Q: The target is the UDP-N-acetylglucosamine transferase subunit ALG13 from Yarrowia lipolytica.

Target sequence: MHESSALSKLYNWDCSVVFIILNIYTTMLVLVTTGGTVPFEALIELVLSHESITTLSQLGFSKMRVQYGRGNRHIFTKHHKEGVMSITGFEYTDDLAGEMSRAHLVISHAGTGSVLDALRIGKHPVVVVNSKLMDNHQIEIAEELFRKRHLLVSGDTDSVGFIKALKMHREYLFETLPDPEEGILQRIIEETVSFM

Starting minibinder: MSKEEERKELEKELKRLEKKLKKAKEEAPKAAEEFEPALERYEGKKSRGEEPTKEDLEENEQKNFNFAKAALKYENVSINVKRTKKKLEEL

Structure prediction before any mutation:
Amino acid sequence: MHESSALSKLYNWDCSVVFIILNIYTTMLVLVTTGGTVPFEALIELVLSHESITTLSQLGFSKMRVQYGRGNRHIFTKHHKEGVMSITGFEYTDDLAGEMSRAHLVISHAGTGSVLDALRIGKHPVVVVNSKLMDNHQIEIAEELFRKRHLLVSGDTDSVGFIKALKMHREYLFETLPDPEEGILQRIIEETVSFM
Amino acid sequence: MSKEEERKELEKELKRLEKKLKKAKEEAPKAAEEFEPALERYEGKKSRGEEPTKEDLEENEQKNFNFAKAALKYENVSINVKRTKKKLEEL
């Protein structure tokens, strides 16, 4: 077998070729989580849309895992099409952090628990807000975390904005979190909620 | 913010980013060197019609993940170093 001499030369390459190399040599995984308590068909439809799949493929993703939630398999199968990406789904996991740690990109509903899980393990998710959940703190918390540069936010009915967020994620300068032991995420949430 | 305060903030950020860039330039080649043999072992068995072991698959997936992560970090930091330098030039 011929060795891949292109890989062995990567460490001196201009960053402009990284894009090509990821597409040729790697498989990258995106995890989508809708959480486990509220069906979020709009998110499933959004991530499985032709535009989203095409964009993710162009960004170098070849695999997608979709947590669709208990009892919602029919929503996933309704929108799932065979195509350029290997897409699998699952109802539920007790190890969401493990699923996230194996993903190169996390796309999440705005549930505070899921968002915090991603941030605590060093992920910077793309968070999609459910427009049908108007009376909770999820939107305000997600927007504050976005303002602090920990994640990106999109609306569930804004496919153009969502595609922009996917492309921007590669280049966005996220802030690293302070030491997790200091509880900085918990303080941000408490301060955000207390103003309401 | 005054131009001088903005310049100081950008210079601080550039110094931080250049430290990250140096680290990313060290880490990406190491991840590539670890990934190449795992990729070649896994793909070589498949191309010969051999069944890769569970260990072959798991190592290929782990090294693939590590390399992609390092490469994405290098790209991201490189872009942001360039952007920050451009902002400083335009002050």
């Amino acid at each position: 077998m011929h060795e891949s001499s292109a890989l062995s030369k990567l460490y001196n390459w201009d960053c402009s070729v990284v894009f090509i190399i990821l597409n040729i040599y790697t498989t990258m995984l995106v995890l989508v989580t809708t959480g486990g308590t509220v069906p979020f068909e709009a998110l499933i439809e959004l991530v499985l849309s032709h535009e989203s799949i095409t964009t993710l493929s162009q960004l170098g993703f070849s695999k997608m895992r979709v947590q669709y939630g208990r009892g919602n398999r029919h929503i996933f199968t309704k929108h799932h099409k065979e195509g350029v990406m290997s897409i699998t789904g699952f109802e539920y996991t007790d190890d969401l952090a493990g699923e996230m740690s194996r993903a190169h990109l996390v796309i999440s509903h705005a549930g505070t628990g899921s968002v915090l899980d991603a941030l605590r393990i060093g992920k910077h998710p793309v968070v999609v807000v459910n427009s049908k959940l108007m009376d909770n703190h999820q939107i305000e918390i997600a927007e504050e975390l976005f303002r602090k540069r920990h994640l990106l936010v999109s609306g569930d009915t804004d496919s153009v904005g969502f595609i922009k967020a996917l492309k921007m994620h590669r280049e966005y300068l996220f802030e690293t979190l302070p030491d997790p032991e200091e509880g900085i995420l918990q303080r941000i949430i408490e301060e955000t909620v207390s103003f309401m | 913010m005054s131009k001088e305060e903005e310049r100081k903030e950008l210079e601080k950020e550039l110094k931080r980013l250049e430290k990250k860039l140096k680290k990313a330039k060290e880490e990406a080649p190491k991840a590539a060197e670890e990934f190449e043999p795992a990729l070649e072992r896994y793909e070589g068995k498949k191309s010969r019609g051999e069944e890769p072991t569970k260990e072959d698959l798991e190592e290929n997936e782990q090294k693939n993940f590590n390399f992609a992560k390092a490469a994405l970090k290098y790209e991201n930091v490189s872009i942001n170093v360039k952007r920050t330098k451009k902002k400083l030039e335009e002050l």

A: The structures and binding outcomes here are all predictions, with no experimental measurements behind them.

Q: Weaker or stronger: the binder with K20N/A32V/N76Y?

A: Far weaker, by prediction, so the start remains the running best. There, binder N76 hydrogen-bonds to the backbone of target R170 and Y172, binder A32 rests against target L7, and binder K20 has no steady partner. The variant cannot be placed reliably. A bulky tyrosine may be unable to replace asparagine's backbone bonds, but its effect is not isolated.

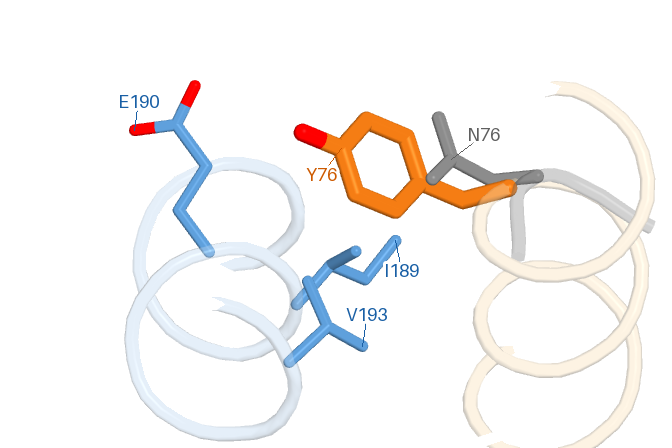
Binder N76Y near target I189, E190 and V193, with the old binder overlaid on the new pose, the old side chain gray, the new one orange and target residues blue. These views use one predicted model apiece and draw its polar contacts as dashes; the text counts only contacts that most of the models share.

Q: State whether L17Y/P29W/E75I is favourable or unfavourable for binding.

A: Strongly unfavourable in the prediction, with no dependable binding position. In the running best, binder L17 touches target L173, binder P29 touches target Y11, and binder E75 lies against target V18 and forms a salt bridge with target R170. Isoleucine cannot keep that charge pair, and the new aromatic rings may be hard to accommodate.

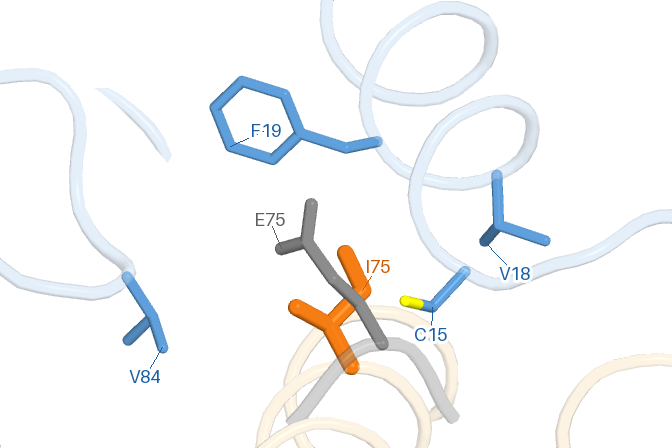
Binder E75I near target C15, V18, F19 and V84, with the old binder overlaid on the new pose.

Q: Is the L39K/F65H variant a poorer binder of the target than the running best?

A: No, it is predicted to bind better and becomes the running best. On the binder's first helix, L39 only grazes target Y25, whereas K39 lays its long side chain against it. On the second helix, H65 keeps phenylalanine's packing with target R102 and H104, and its polar ring adds hydrogen bonds to H104 and the R102 backbone. Either substitution could supply the gain.

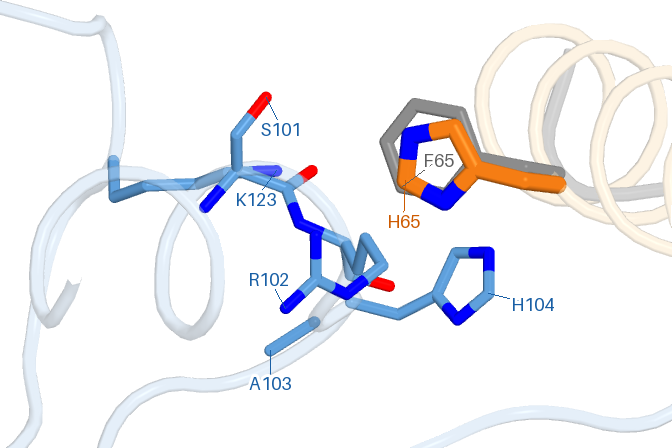
Binder F65H beside target S101, R102 and H104.

Q: Summarise the binding consequence of L17F/E75A/I79R.

A: Greatly reduced predicted binding, so the design is dropped. Its placement is too uncertain to give new contacts. Alanine cannot form binder E75's salt bridge with target R170, while the other substitutions alter side chains that lie against target L173 and E171. Removing an acid and adding an arginine near target R170 may be electrostatically costly.

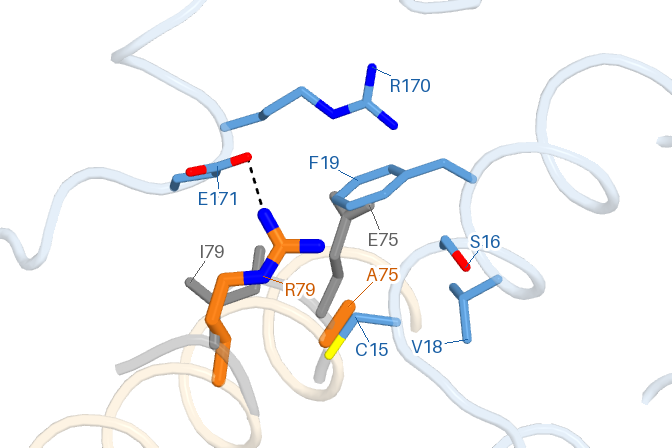
Binder E75A/I79R with target C15, V18, R170 and E171.

Q: Could you say whether A32L/A71L is a favourable change?

A: Yes, it is computed to be favourable, and both leucines carry forward. Binder A32 reaches only target L7 and S8, while leucine also reaches target W13 and Y25. Binder A71 meets target L22, and leucine adds target W13, V18 and I21. Binder F67 gains target Y25, although it and binder E36 lose contacts with target L7. The larger side chains probably fill this hydrophobic patch more completely, but their shares cannot be separated.

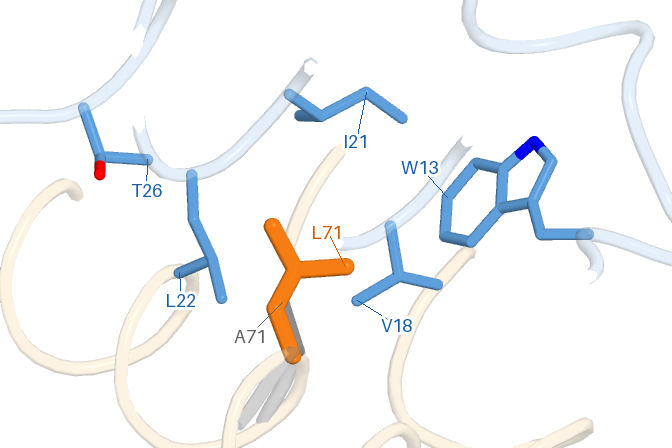
Binder A71L among target W13, V18, I21 and L22.

Q: Does S78L/R83Q make the binder bind the target better?

A: No, predicted binding stays about the same, and the running best stands. Binder S78 hardly reaches target C15, whereas leucine contacts target D14 and C15. Binder Q83 has a hydrogen bond to target E171 in place of arginine's salt bridge, and some packing on target W13 and Y25 disappears elsewhere. The gains and losses may cancel, or each may be small.

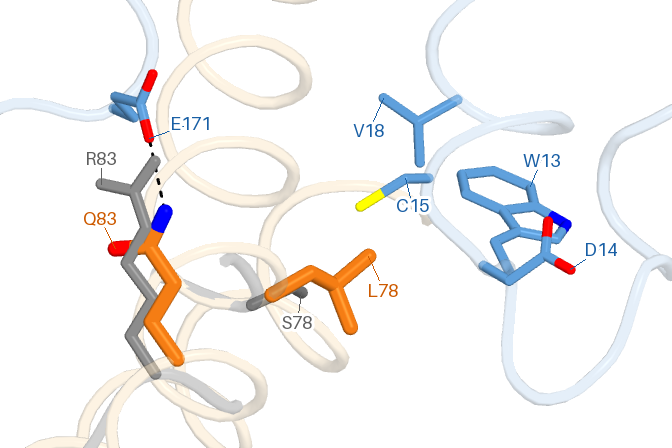
Binder S78L/R83Q with target D14, C15 and E171.

Q: Is the binder weaker or stronger with L17A/N64Q?

A: It is predicted to be much weaker and is set aside. In the running best, binder L17 contacts target L173, and binder N64 sits against target T26 and T27, hydrogen-bonding to the T27 backbone. No trustworthy arrangement emerges for the variant. Alanine offers less hydrophobic surface and glutamine may be too long for that bond, but the cause is unresolved.

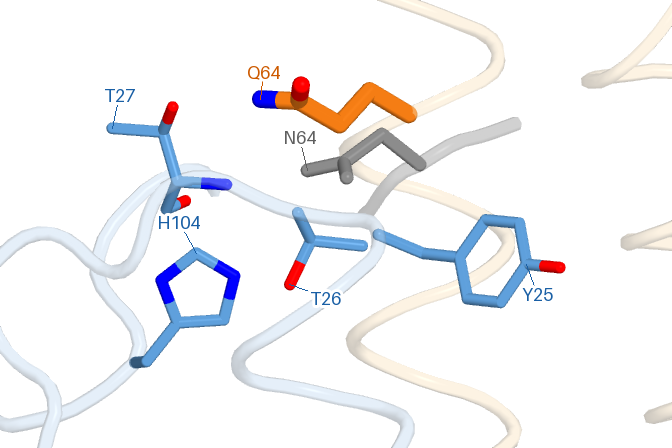
Binder N64Q near target Y25, T26, T27 and H104.

Q: Is L32G/N64E favourable or unfavourable for binding?

A: Unfavourable, as modelled, so neither is kept. Glycine gives up all of binder L32's packing against target L7, S8, W13 and Y25, and binder F35 and K39 lose Y25 too. Binder E64 still bonds to the target T27 backbone, and a salt bridge appears between binder R16 and target E175. The glycine, which also tends to destabilise helices, is therefore the likelier cause.

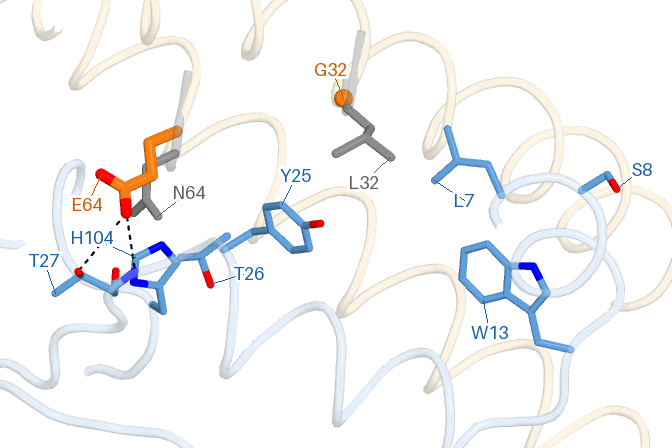
Binder L32G/N64E with target L7, W13, Y25 and T27.

Q: Is the E13L/H65F/S78L variant a poorer binder than the running best?

A: No, it is a better binder by prediction, and all three substitutions enter the running best. Binder L13 settles against target L173, which glutamate only brushed, although binder L17 loses that contact. Binder L78 again covers target D14 and C15. Binder F65 gives up histidine's hydrogen bonds but packs against target S101, R102 and H104. Added hydrophobic contact plausibly helps, though no single substitution can take the credit.

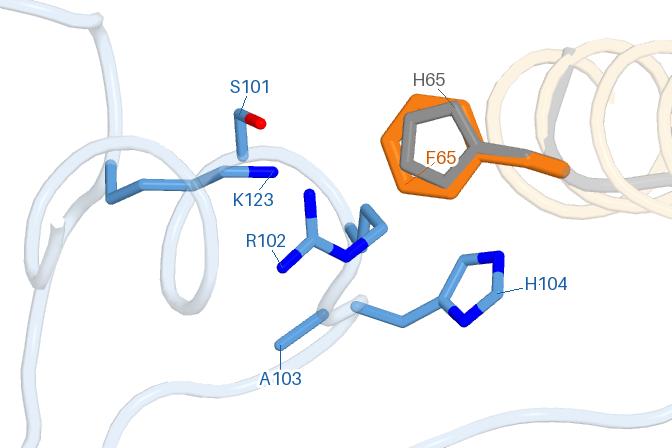
Binder H65F beside target S101, R102 and H104.

Q: Summarise what F67Y/N80V does to binding.

A: Predicted binding is sharply reduced, and the design is discarded. Binder F67 normally nestles among target W13, I21, Y25 and T26, while binder N80 bonds to the target E171 backbone and touches target L173. The variant docks differently, with binder Y67 against target L116 and binder V80 lacking a steady partner. Burying a hydroxyl or losing the backbone bond could each disfavour the original arrangement.

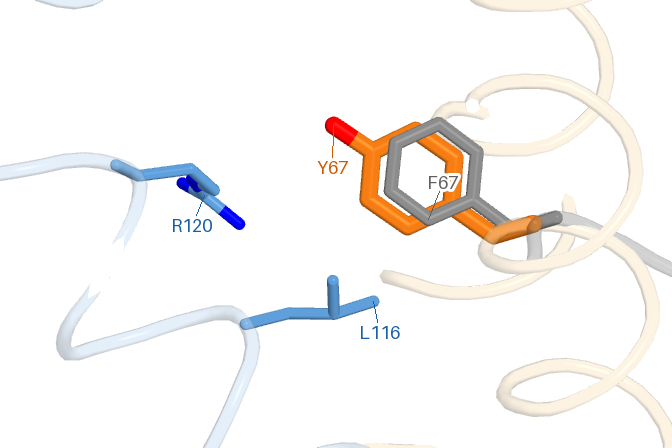
Binder F67Y near target L116 and R120, with the old binder overlaid on the new pose.

Q: Would F65H/R83Q be a favourable change for binding?

A: It looks neutral in the prediction, so the running best is unchanged. Binder H65 regains hydrogen bonds to target H104 and the backbone of target S101 and R102, while binder Q83 trades the salt bridge with target E171 for a hydrogen bond. Binder L13 and L32 lose some packing. Taken with the earlier designs, this suggests that either ring suits position 65.

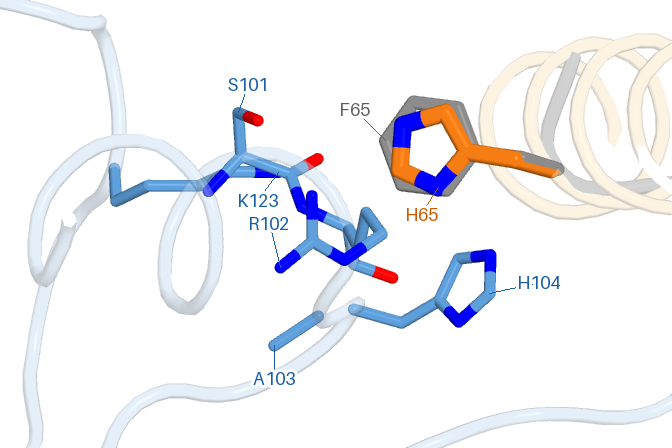
Binder F65H with target S101, R102 and H104.

Q: Does E36Y/F67Y make the binder bind better?

A: No, it is expected to bind far worse and is not kept. The binder again changes position. Its E36 lay against target S4 and Y25, but Y36 finds no lasting contact. Binder Y67 leaves phenylalanine's hydrophobic site and merely skims target L116 and R120. Both displaced designs share F67Y, suggesting that the site tolerates the hydroxyl poorly, although neither tests it alone.

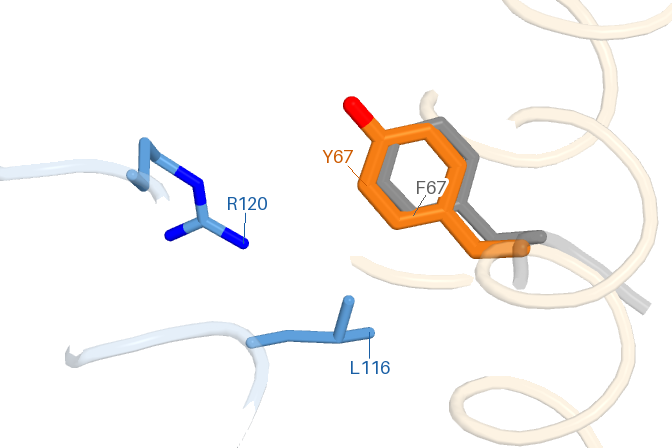
Binder F67Y with target L116 and R120, the old binder superimposed on the new pose.

Q: Weaker or stronger: the binder with P29L/N64D/R83K?

A: Neither, as predicted binding is about equal, and the running best stays. Binder L29 touches target W13 where proline touched target Y11. Binder D64 keeps the bond to the target T27 backbone, and binder K83 keeps the salt bridge with target E171. Preserving size at 64 and charge at 83 may be why so little changes overall.

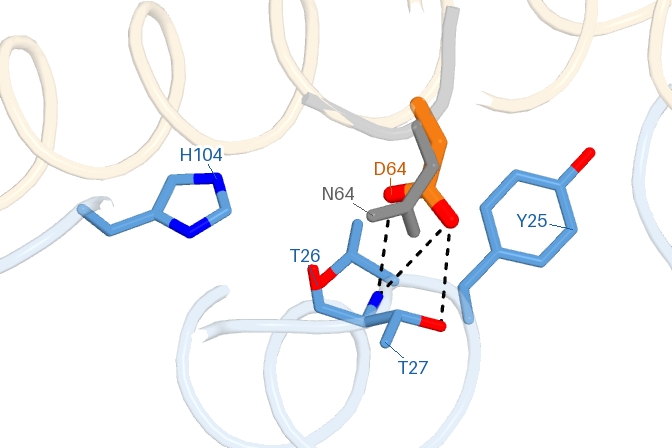
Binder N64D near target T26 and T27.

Q: State whether E75Q/N76H/R83K is favourable or unfavourable.

A: Unfavourable, according to the prediction, so it is not adopted. Binder Q75 hydrogen-bonds to target R170 but loses the salt bridge. Binder H76 keeps asparagine's bond to the target Y172 backbone and loses the one to target R170. Binder K83 still pairs with target E171, as in the previous design, which points towards the substitutions at 75 and 76.

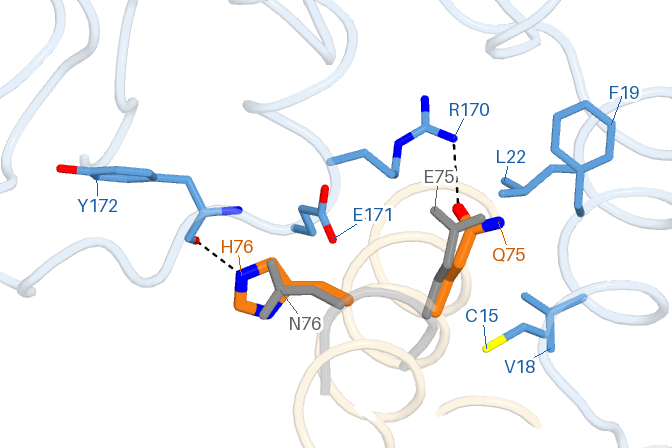
Binder E75Q/N76H with target V18, R170, E171 and Y172.

Q: Which design is best overall?

A: The one carrying E13L/A32L/L39K/A71L/S78L, with position 65 back at phenylalanine. It is predicted to bind far better than the start, and its interface is modelled with confidence.

Its sequence: MSKEEERKELEKLLKRLEKKLKKAKEEAPKALEEFEPAKERYEGKKSRGEEPTKEDLEENEQKNFNFAKALLKYENVLINVKRTKKKLEEL

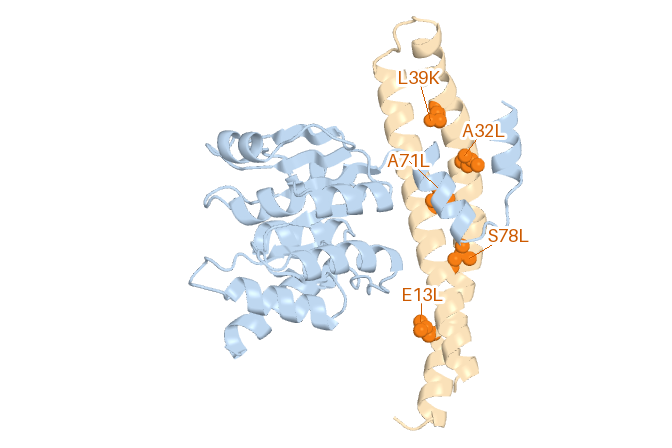
The whole complex, with the target pale blue, the binder pale orange and side chains that differ from the start as orange spheres.

Q: What does this target want from a binder?

A: The predictions favour a well-filled hydrophobic centre, with binder L32, F67 and L71 covering the patch around target W13, I21, L22 and Y25. At its edges, binder K39 lies on target Y25, and leucines at binder 13 and 78 reach target L173 and C15, respectively.

They also favour keeping the second helix's polar contacts: an acid at binder 75 for target R170, and asparagines at binder 76 and 80 for the target backbone from R170 to Y172. There appears to be more freedom at binder 64 (asparagine or aspartate), 65 (phenylalanine or histidine) and 83 (arginine, lysine or glutamine).

Because the substitutions come in groups, individual warnings are inferences. With that caveat, the predictions favour avoiding tyrosine at binder 67, glycine at binder 32, and replacement of binder L17, E75, N76 or N80.